User: How does a small helical binder grip a surface that is both greasy and acidic? The exposed aromatics and leucines on this target want to be buried, while the carboxylates beside them want charge or hydrogen bonds, and one face must serve both. The target is a STAS/SEC14 domain-containing protein from Rufibacter: MMESQGMDPQGMEVLASSDSYVLECSSQHGLGRLTFRKKPSAMEYQAAISHFCDQVLKRGFRLMLFNNLEAGLISQDEKDWSRFYIENLLPNCSLRKMASVVGGNALQRMIISDMHQQGKHPYRLECFASEQEALAWLLA
The starting binder has 75 residues: NREARREYSEFFRELFFFFMRVQEMVRRGEISLDEAIELVEKEAEKEKGIDKRFLEVFLSFARRMLEKDDRRLRQ

Folding the sequences together gives this model.
């Protein structure tokens, strides 16, 4: 695969790809991006999250982007797993901003808003209705 | 330090997925809550270099999740 040139509107390189997700990065921006292609199984969801976290630690990303537009409804168990995993694996790392792209679902937006008020960590957490908005905020 | 954190993350990943497998056994009624908690505790203690604070936080989390699974099974 041609890394940056074949994948570039943002200079993104593919780190991993499967039927359920793709994980990409931009070394220029210190950005990792996890995109779900379809609703994952619970195990697939957590595996993708753990893989993304491993790459944050390995590569020193400052920015994380989760594109959940195709992921469907994320269960409370999946939220509890991923929140615990991220908060306890990534403290005191290079990470500064984390963005989550979710659809216009009002319930999902309410749940994510509650997550913004939880935890004390060195990075900022925001939700967006589109990837374009998320990227604009991450790169500011 | 970043290298130590990478080695730690590999153990943490393995432990977390072990916990998820134990969680599934409770959901299927294959083991009791007490057995599940003991399995996870034993697995977590295999890594001698694990931070004691992390161990306490992880086991508290695992217990809460397993208790929730047990309640669901009992309805």
């Amino acid at each position: 695969m041609m890394e940056s040139q074949g994948m570039d509107p943002q200079g993104m390189e593919v780190l991993a790809s499967s039927d359920s997700y793709v994980l990409e990065c931009s070394s220029q921006h210190g950005l990792g991006r996890l995109t779900f292609r379809k609703k994952p199984s619970a195990m697939e969801y957590q595996a993708a999250i753990s893989h993304f976290c491993d790459q944050v630690l390995k590569r020193g990303f400052r920015l994380m982007l989760f594109n959940n537009l195709e992921a469907g409804l994320i269960s409370q168990d999946e939220k509890d797993w991923s929140r615990f995993y991220i908060e306890n694996l990534l403290p005191n790392c290079s990470l500064r901003k984390m963005a989550s792209v979710v659809g216009g679902n009002a319930l999902q937006r309410m749940i994510i808003s509650d997550m913004h008020q939880q935890g004390k960590h060195p990075y900022r957490l925001e939700c967006f209705a589109s990837e374009q908005e998320a990227l604009a905020w991450l790169l500011a | 330090n970043r290298e130590a954190r990478r080695e730690y993350s590999e153990f943490f990943r393995e432990l977390f997925f072990f916990f998820m497998r134990v969680q599934e056994m409770v959901r299927r009624g294959e083991i009791s809550l007490d057995e599940a908690i003991e399995l996870v505790e034993k697995e977590a203690e295999k890594e001698k270099g694990i931070d004691k604070r992390f161990l306490e936080v992880f086991l508290s989390f695992a217990r809460r999740m397993l208790e929730k699974d047990d309640r669901r099974l009992r309805q």

Reply: Its first and third helices make the contact. Structures and outcomes alike are computed: each swap's effect is inferred from how a structure prediction model scores the interface, and nothing here is measured.

User: Take F16M+M65F first. Binder F16, on helix 1, packs against the target's Q46, W81, F84 and Y85. Binder M65, on helix 3, lies on D77, D80 and W81. What does trading them do?

Reply: The variant is superior by the score and becomes the working design. M16 keeps W81, F84 and Y85, while F65 packs on D77 and W81. The binder also shifts, and its R64 gains a salt bridge with D77. One possible reason is that an aromatic ring suits the spot beside W81, but the swaps come together, so neither earns the credit alone.

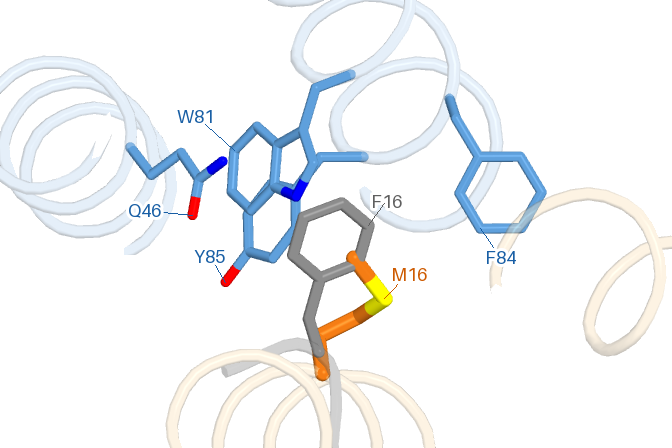
F16M in close-up, with the old side chain gray, the new one orange and the target's Q46, W81, F84 and Y85 blue. Dashes in these pictures mark polar contacts in a single prediction; the text goes by what most predictions agree on, which may be fewer bonds.

User: Now F65I, on its own. The ring on D77 and W81 gives way to a branched aliphatic chain.

Reply: That is far inferior by the score, so F65 stays. The model no longer places the binder with confidence, leaving no contacts to read. Isoleucine is greasy but has no aromatic ring to offer W81, which may be the trouble.

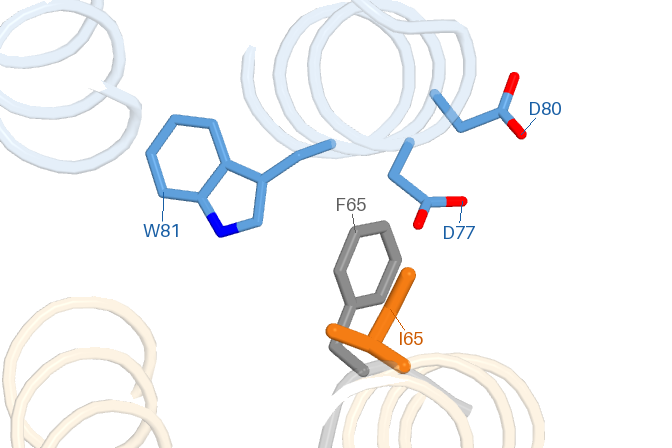
F65I in close-up, with the target's D77, D80 and W81.

User: What about R13Y+E24K, both on helix 1? Binder R13 has a salt bridge with the target's D54 and packs on L89; binder E24 rests on M43.

Reply: By the score this variant is far inferior, and the working design is unchanged. Y13 only grazes D54, Y85 and L89, and K24 finds no steady partner. Tyrosine carries no positive charge to pair with D54, a likely part of the loss, though E24K may share the blame.

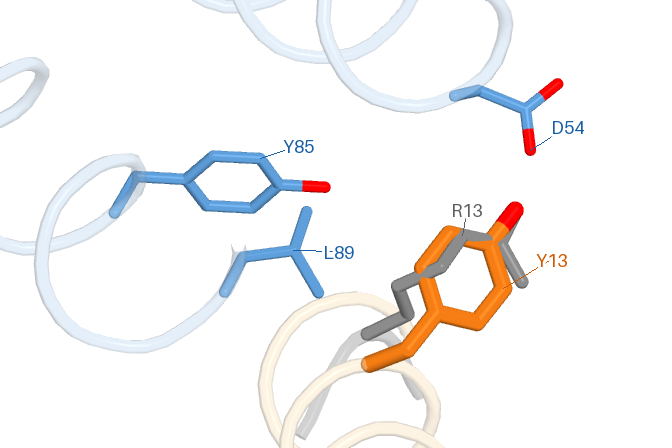
R13Y in close-up, with the target's D54, Y85 and L89.

User: On helix 3, F58P+R64W changes a ring that packs on F84 and an arginine that bridges to D77 and D80.

Reply: Far inferior again by the score, and neither swap is kept. The predicted placement loses its confidence, so no new contacts can be trusted. Proline tends to break helices and tryptophan cannot replace arginine's charge. Either could do the damage; the pair doesn't say which.

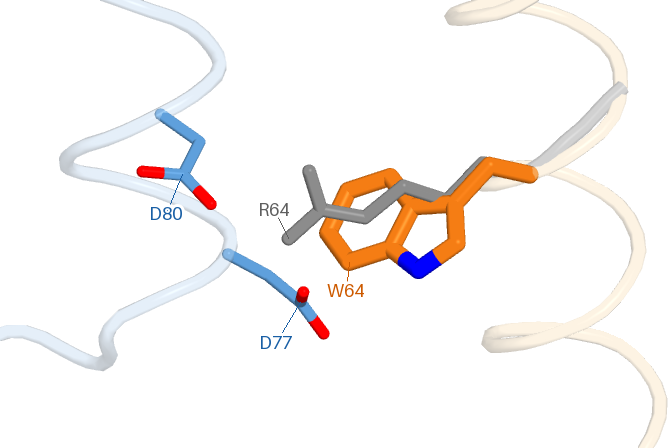
R64W laid onto the earlier design's pose, with the target's D77 and D80.

User: F17Y adds just a hydroxyl. In the working design, binder F17 lightly touches the target's S50 and Y85.

Reply: The variant proves superior by the score, so Y17 is carried forward. It packs on S50 and D54 and hydrogen-bonds to D54. The added polar group probably suits this acidic spot better than a bare ring does.

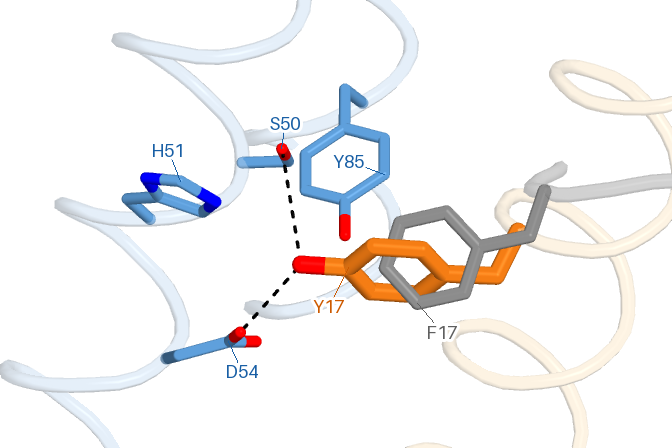
F17Y in close-up, with the target's S50, H51, D54 and Y85.

User: Then S9A+Y17H. Binder S9 has a faint contact with L89, and Y17 has the D54 contacts you just described.

Reply: This one is superior by the score too, and both swaps join the working design. A9 packs on the target's L57, and H17 hydrogen-bonds to D54 and Y85. Nearby, R13 still packs on D54 but gives up its salt bridge. Alanine's less polar side chain may suit L57, but the gain belongs to the pair.

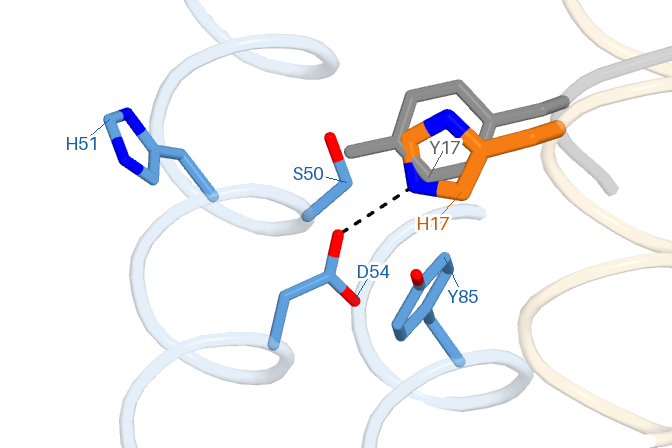
Y17H in close-up, with the target's S50, H51, D54 and Y85.

User: R6K keeps the charge. The side chain of binder R6 hydrogen-bonds to the backbone of the target's L57.

Reply: It comes out level by the score, and R6 stays. K6 loses that hydrogen bond and only brushes N92. The contacts don't explain why the loss costs so little; perhaps keeping the positive charge helps.

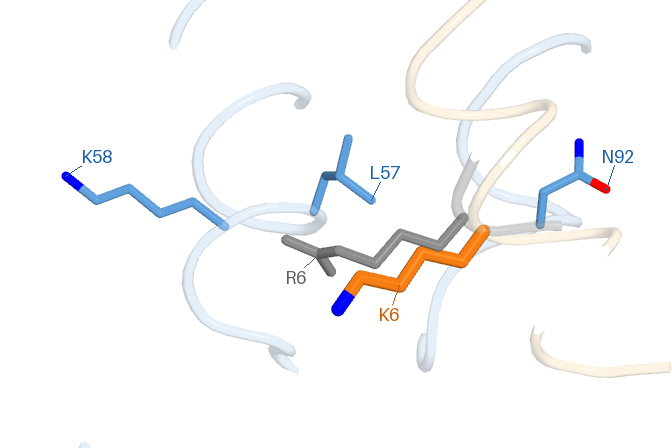
R6K in close-up, with the target's L57, K58 and N92.

User: Does E24Q+V57A matter? Binder E24 now has no steady contact, and V57 on helix 3 just reaches F84.

Reply: Hardly: the variant is level by the score, and the working design stands. Q24 lightly touches M43, and A57 keeps the same slight contact with F84. Both positions seem to sit at the margin of the interface, where small changes in size or charge matter little.

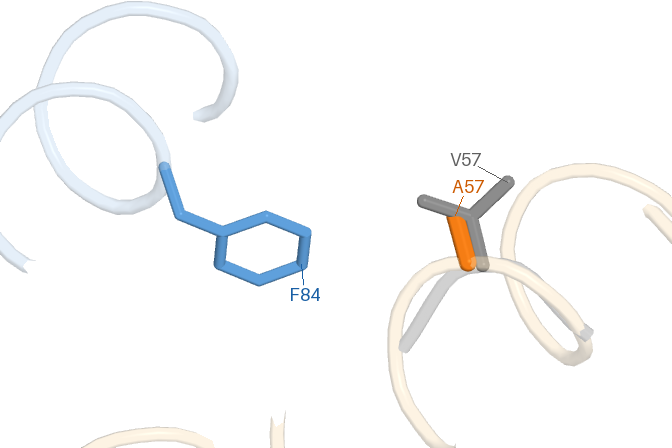
V57A in close-up, with the target's F84.

User: Y8F removes a hydroxyl from helix 1. Binder Y8 sits lightly against the target's N88 and N92.

Reply: The result is inferior by the score, so Y8 remains. F8 keeps only a faint touch on N88, and binder E10 loses its packing on L57. Phenylalanine can't hydrogen-bond through its side chain, a plausible handicap beside two asparagines.

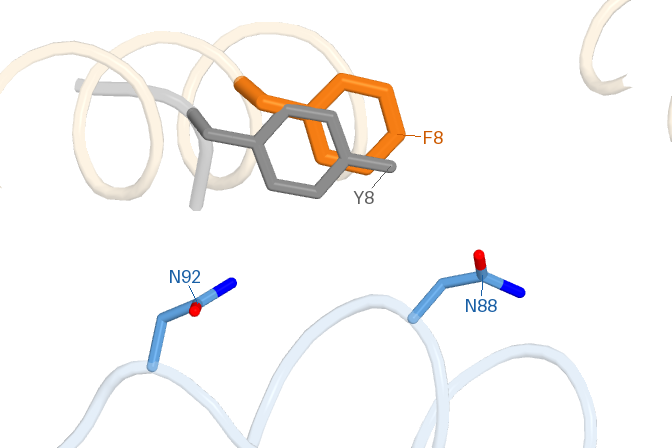
Y8F in close-up, with the target's N88 and N92.

User: E24G+F65L returns to position 65, where the ring packs on D77, D80 and W81. E24 still has no steady contact.

Reply: By the score it is far inferior, and neither swap is adopted. L65 still packs on D77 and W81 but misses D80, while G24 touches nothing steadily. Glycine can loosen a helix and leucine lacks a ring, so the cause stays shared.

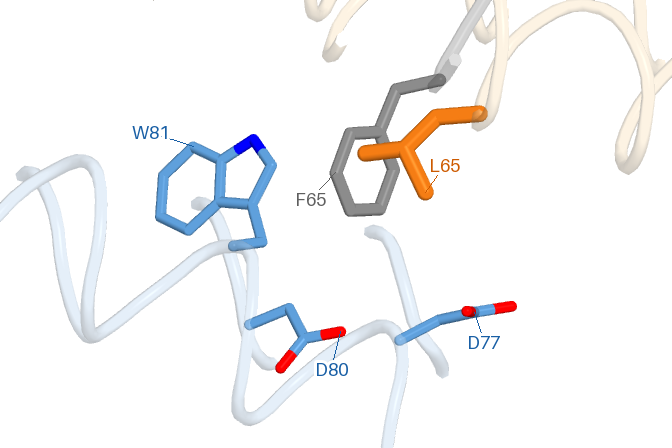
F65L in close-up, with the target's D77, D80 and W81.

User: The same F65L also appears with R27K. Binder R27, on helix 1, packs on M43 and hydrogen-bonds to Q46.

Reply: This pairing is far inferior by the score as well, and the working design holds. Here the model has no reliable placement to offer. R27K keeps the charge, so the missing ring at 65 is the likelier suspect, though the pair can't prove it.

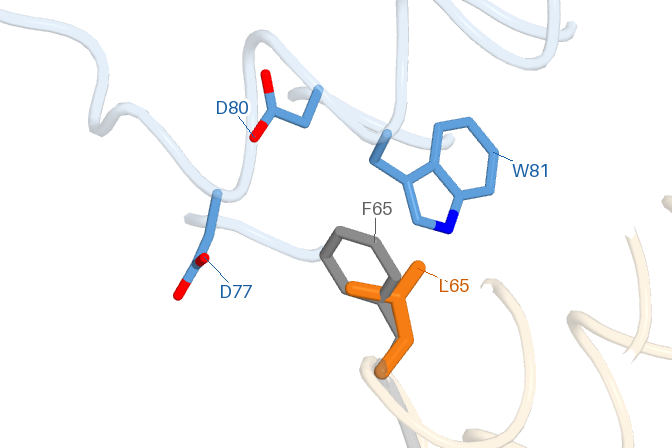
F65L laid onto the earlier design's pose, with the target's D77, D80 and W81.

User: F61M tests another ring on helix 3, one that packs on the target's W81 and F84.

Reply: It is inferior by the score, and F61 stays. M61 barely reaches W81 and F84. Binder F54 and V57 pick up packing on F84, evidently without making up the difference. A flexible methionine probably covers these two aromatics less well than a ring.

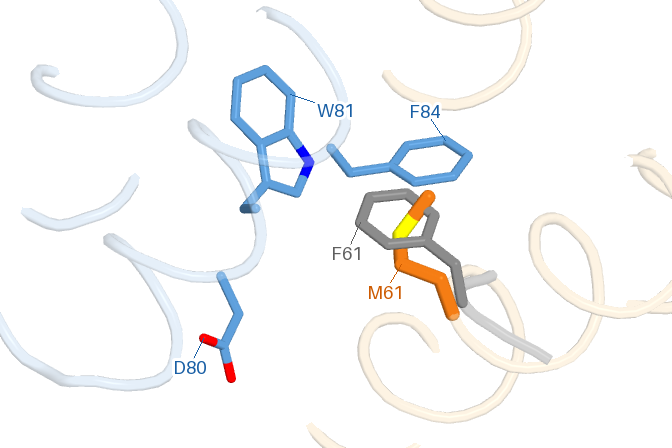
F61M in close-up, with the target's D80, W81 and F84.

User: R5H+H17Y puts tyrosine back at 17, where histidine hydrogen-bonds to D54 and Y85. Binder R5 packs on N92.

Reply: That variant is inferior by the score and is set aside. H5 still packs on N92, and Y17 bonds to S50 and D54. Binder R13 even regains its salt bridge with D54, but A9 and E10 come off L57. Losing that greasy contact may weigh in, though the two swaps can't be separated.

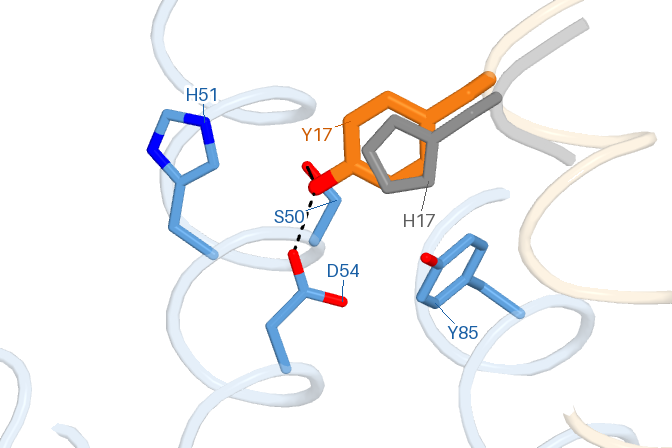
H17Y in close-up, with the target's S50, H51, D54 and Y85.

User: And R5K alone, with the same N92 packing at stake?

Reply: Level by the score, so R5 is retained. K5 packs on N92 just as arginine does. The two share a positive charge and a long chain, which probably makes them interchangeable here.

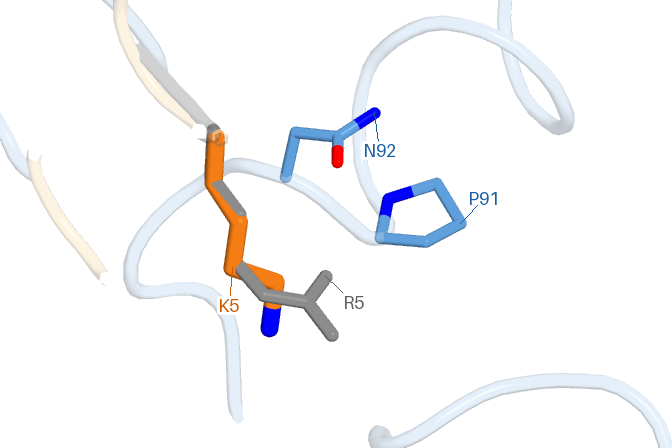
R5K in close-up, with the target's P91 and N92.

User: H17K+F54V offers D54 a full positive charge in place of histidine's hydrogen bonds to D54 and Y85. Binder F54, on helix 3, lightly touches F84 and N88.

Reply: The score puts it far inferior, and the working design keeps both residues. K17 does form a salt bridge with D54 and a hydrogen bond to S50, but V54 has no steady contact, and A9 and E10 leave L57. Charge at 17 evidently isn't enough to rescue the pair; lysine's lack of a ring may count against it.

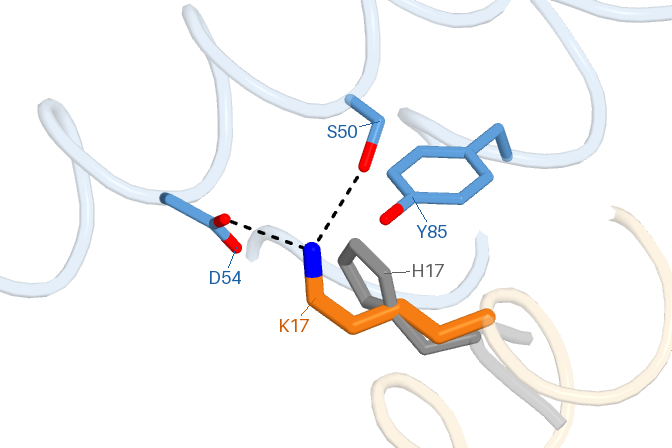
H17K in close-up, with the target's S50, D54 and Y85.

User: How about two tryptophans on helix 1, R13W+Q23W? Binder R13 packs on D54, and Q23 hydrogen-bonds to W81.

Reply: Far inferior by the score, so both originals stay. No placement is trustworthy enough to show new contacts. Two bulky rings replace polar side chains, one of them charged, and crowding is a fair guess, without saying which does more harm.

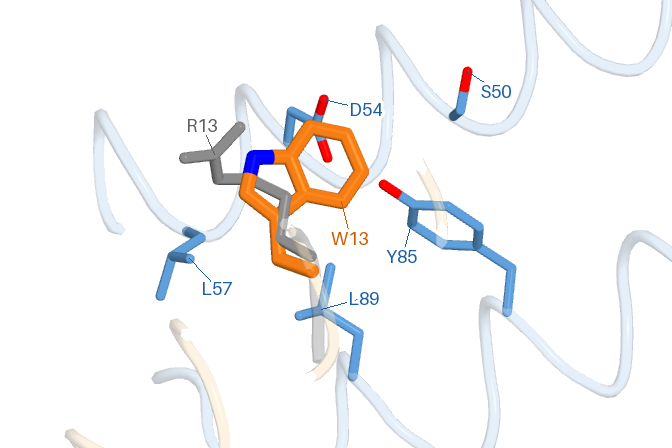
R13W laid onto the earlier design's pose, with the target's S50, D54, L57, Y85 and L89.

User: A9I+R27Q enlarges the alanine that packs on L57 and removes the charge from R27, which holds M43 and Q46.

Reply: The variant is inferior by the score and isn't carried forward. I9 packs on N92 instead of L57, and Q27 keeps M43 but loses the hydrogen bond to Q46. Isoleucine may be too bulky for alanine's place, though R27Q could contribute.

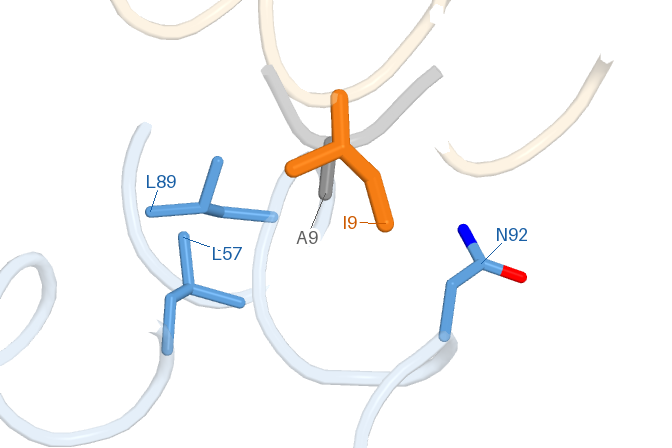
A9I in close-up, with the target's L57, L89 and N92.

User: So where does the working design end up?

Reply: It carries S9A, F16M, F17H (reached through tyrosine) and M65F, and is far superior to the start by the score. This is the best design overall: NREARREYAEFFRELMHFFMRVQEMVRRGEISLDEAIELVEKEAEKEKGIDKRFLEVFLSFARRFLEKDDRRLRQ

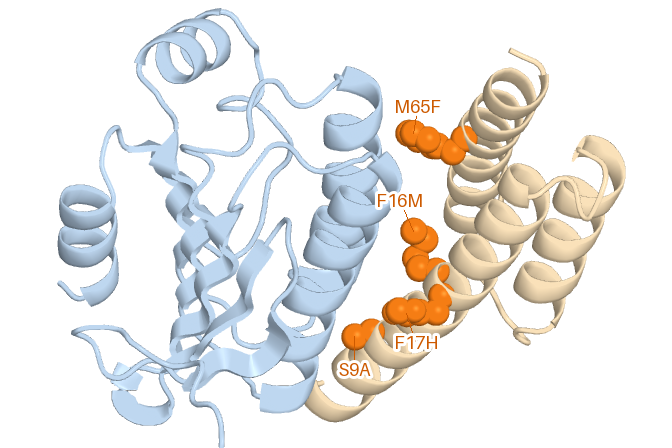
The whole final complex, with the target pale blue, the binder pale orange and the side chains that differ from the start as orange spheres.

User: What does this target want from a binder, then?

Reply: The predictions favor aromatic rings on helix 3 against W81 and F84. Phenylalanine is the choice at 61, where methionine alone is inferior, and at 65, where isoleucine alone is far inferior and leucine fails in both pairings. Methionine is acceptable at 16, at least alongside F65.

Facing D54, position 17 favors a ring that can also hydrogen-bond: tyrosine beats phenylalanine, and histidine does well alongside A9. Near L57, a small alanine at 9 looks suitable, while isoleucine comes out behind in a pair. Y8 should keep its hydroxyl near N88 and N92.

Positive charge suits the acidic parts. R64 and K68 reach D77, and R13 sits by D54, where both aromatic replacements fail, though always with a partner swap. At 5 and 6, lysine serves as well as arginine. Avoid trading central rings for aliphatic chains, and be wary of proline at 58 or tryptophan at 13, 23 and 64, whose individual effects remain unresolved. Whether any of these designs truly binds is unknown.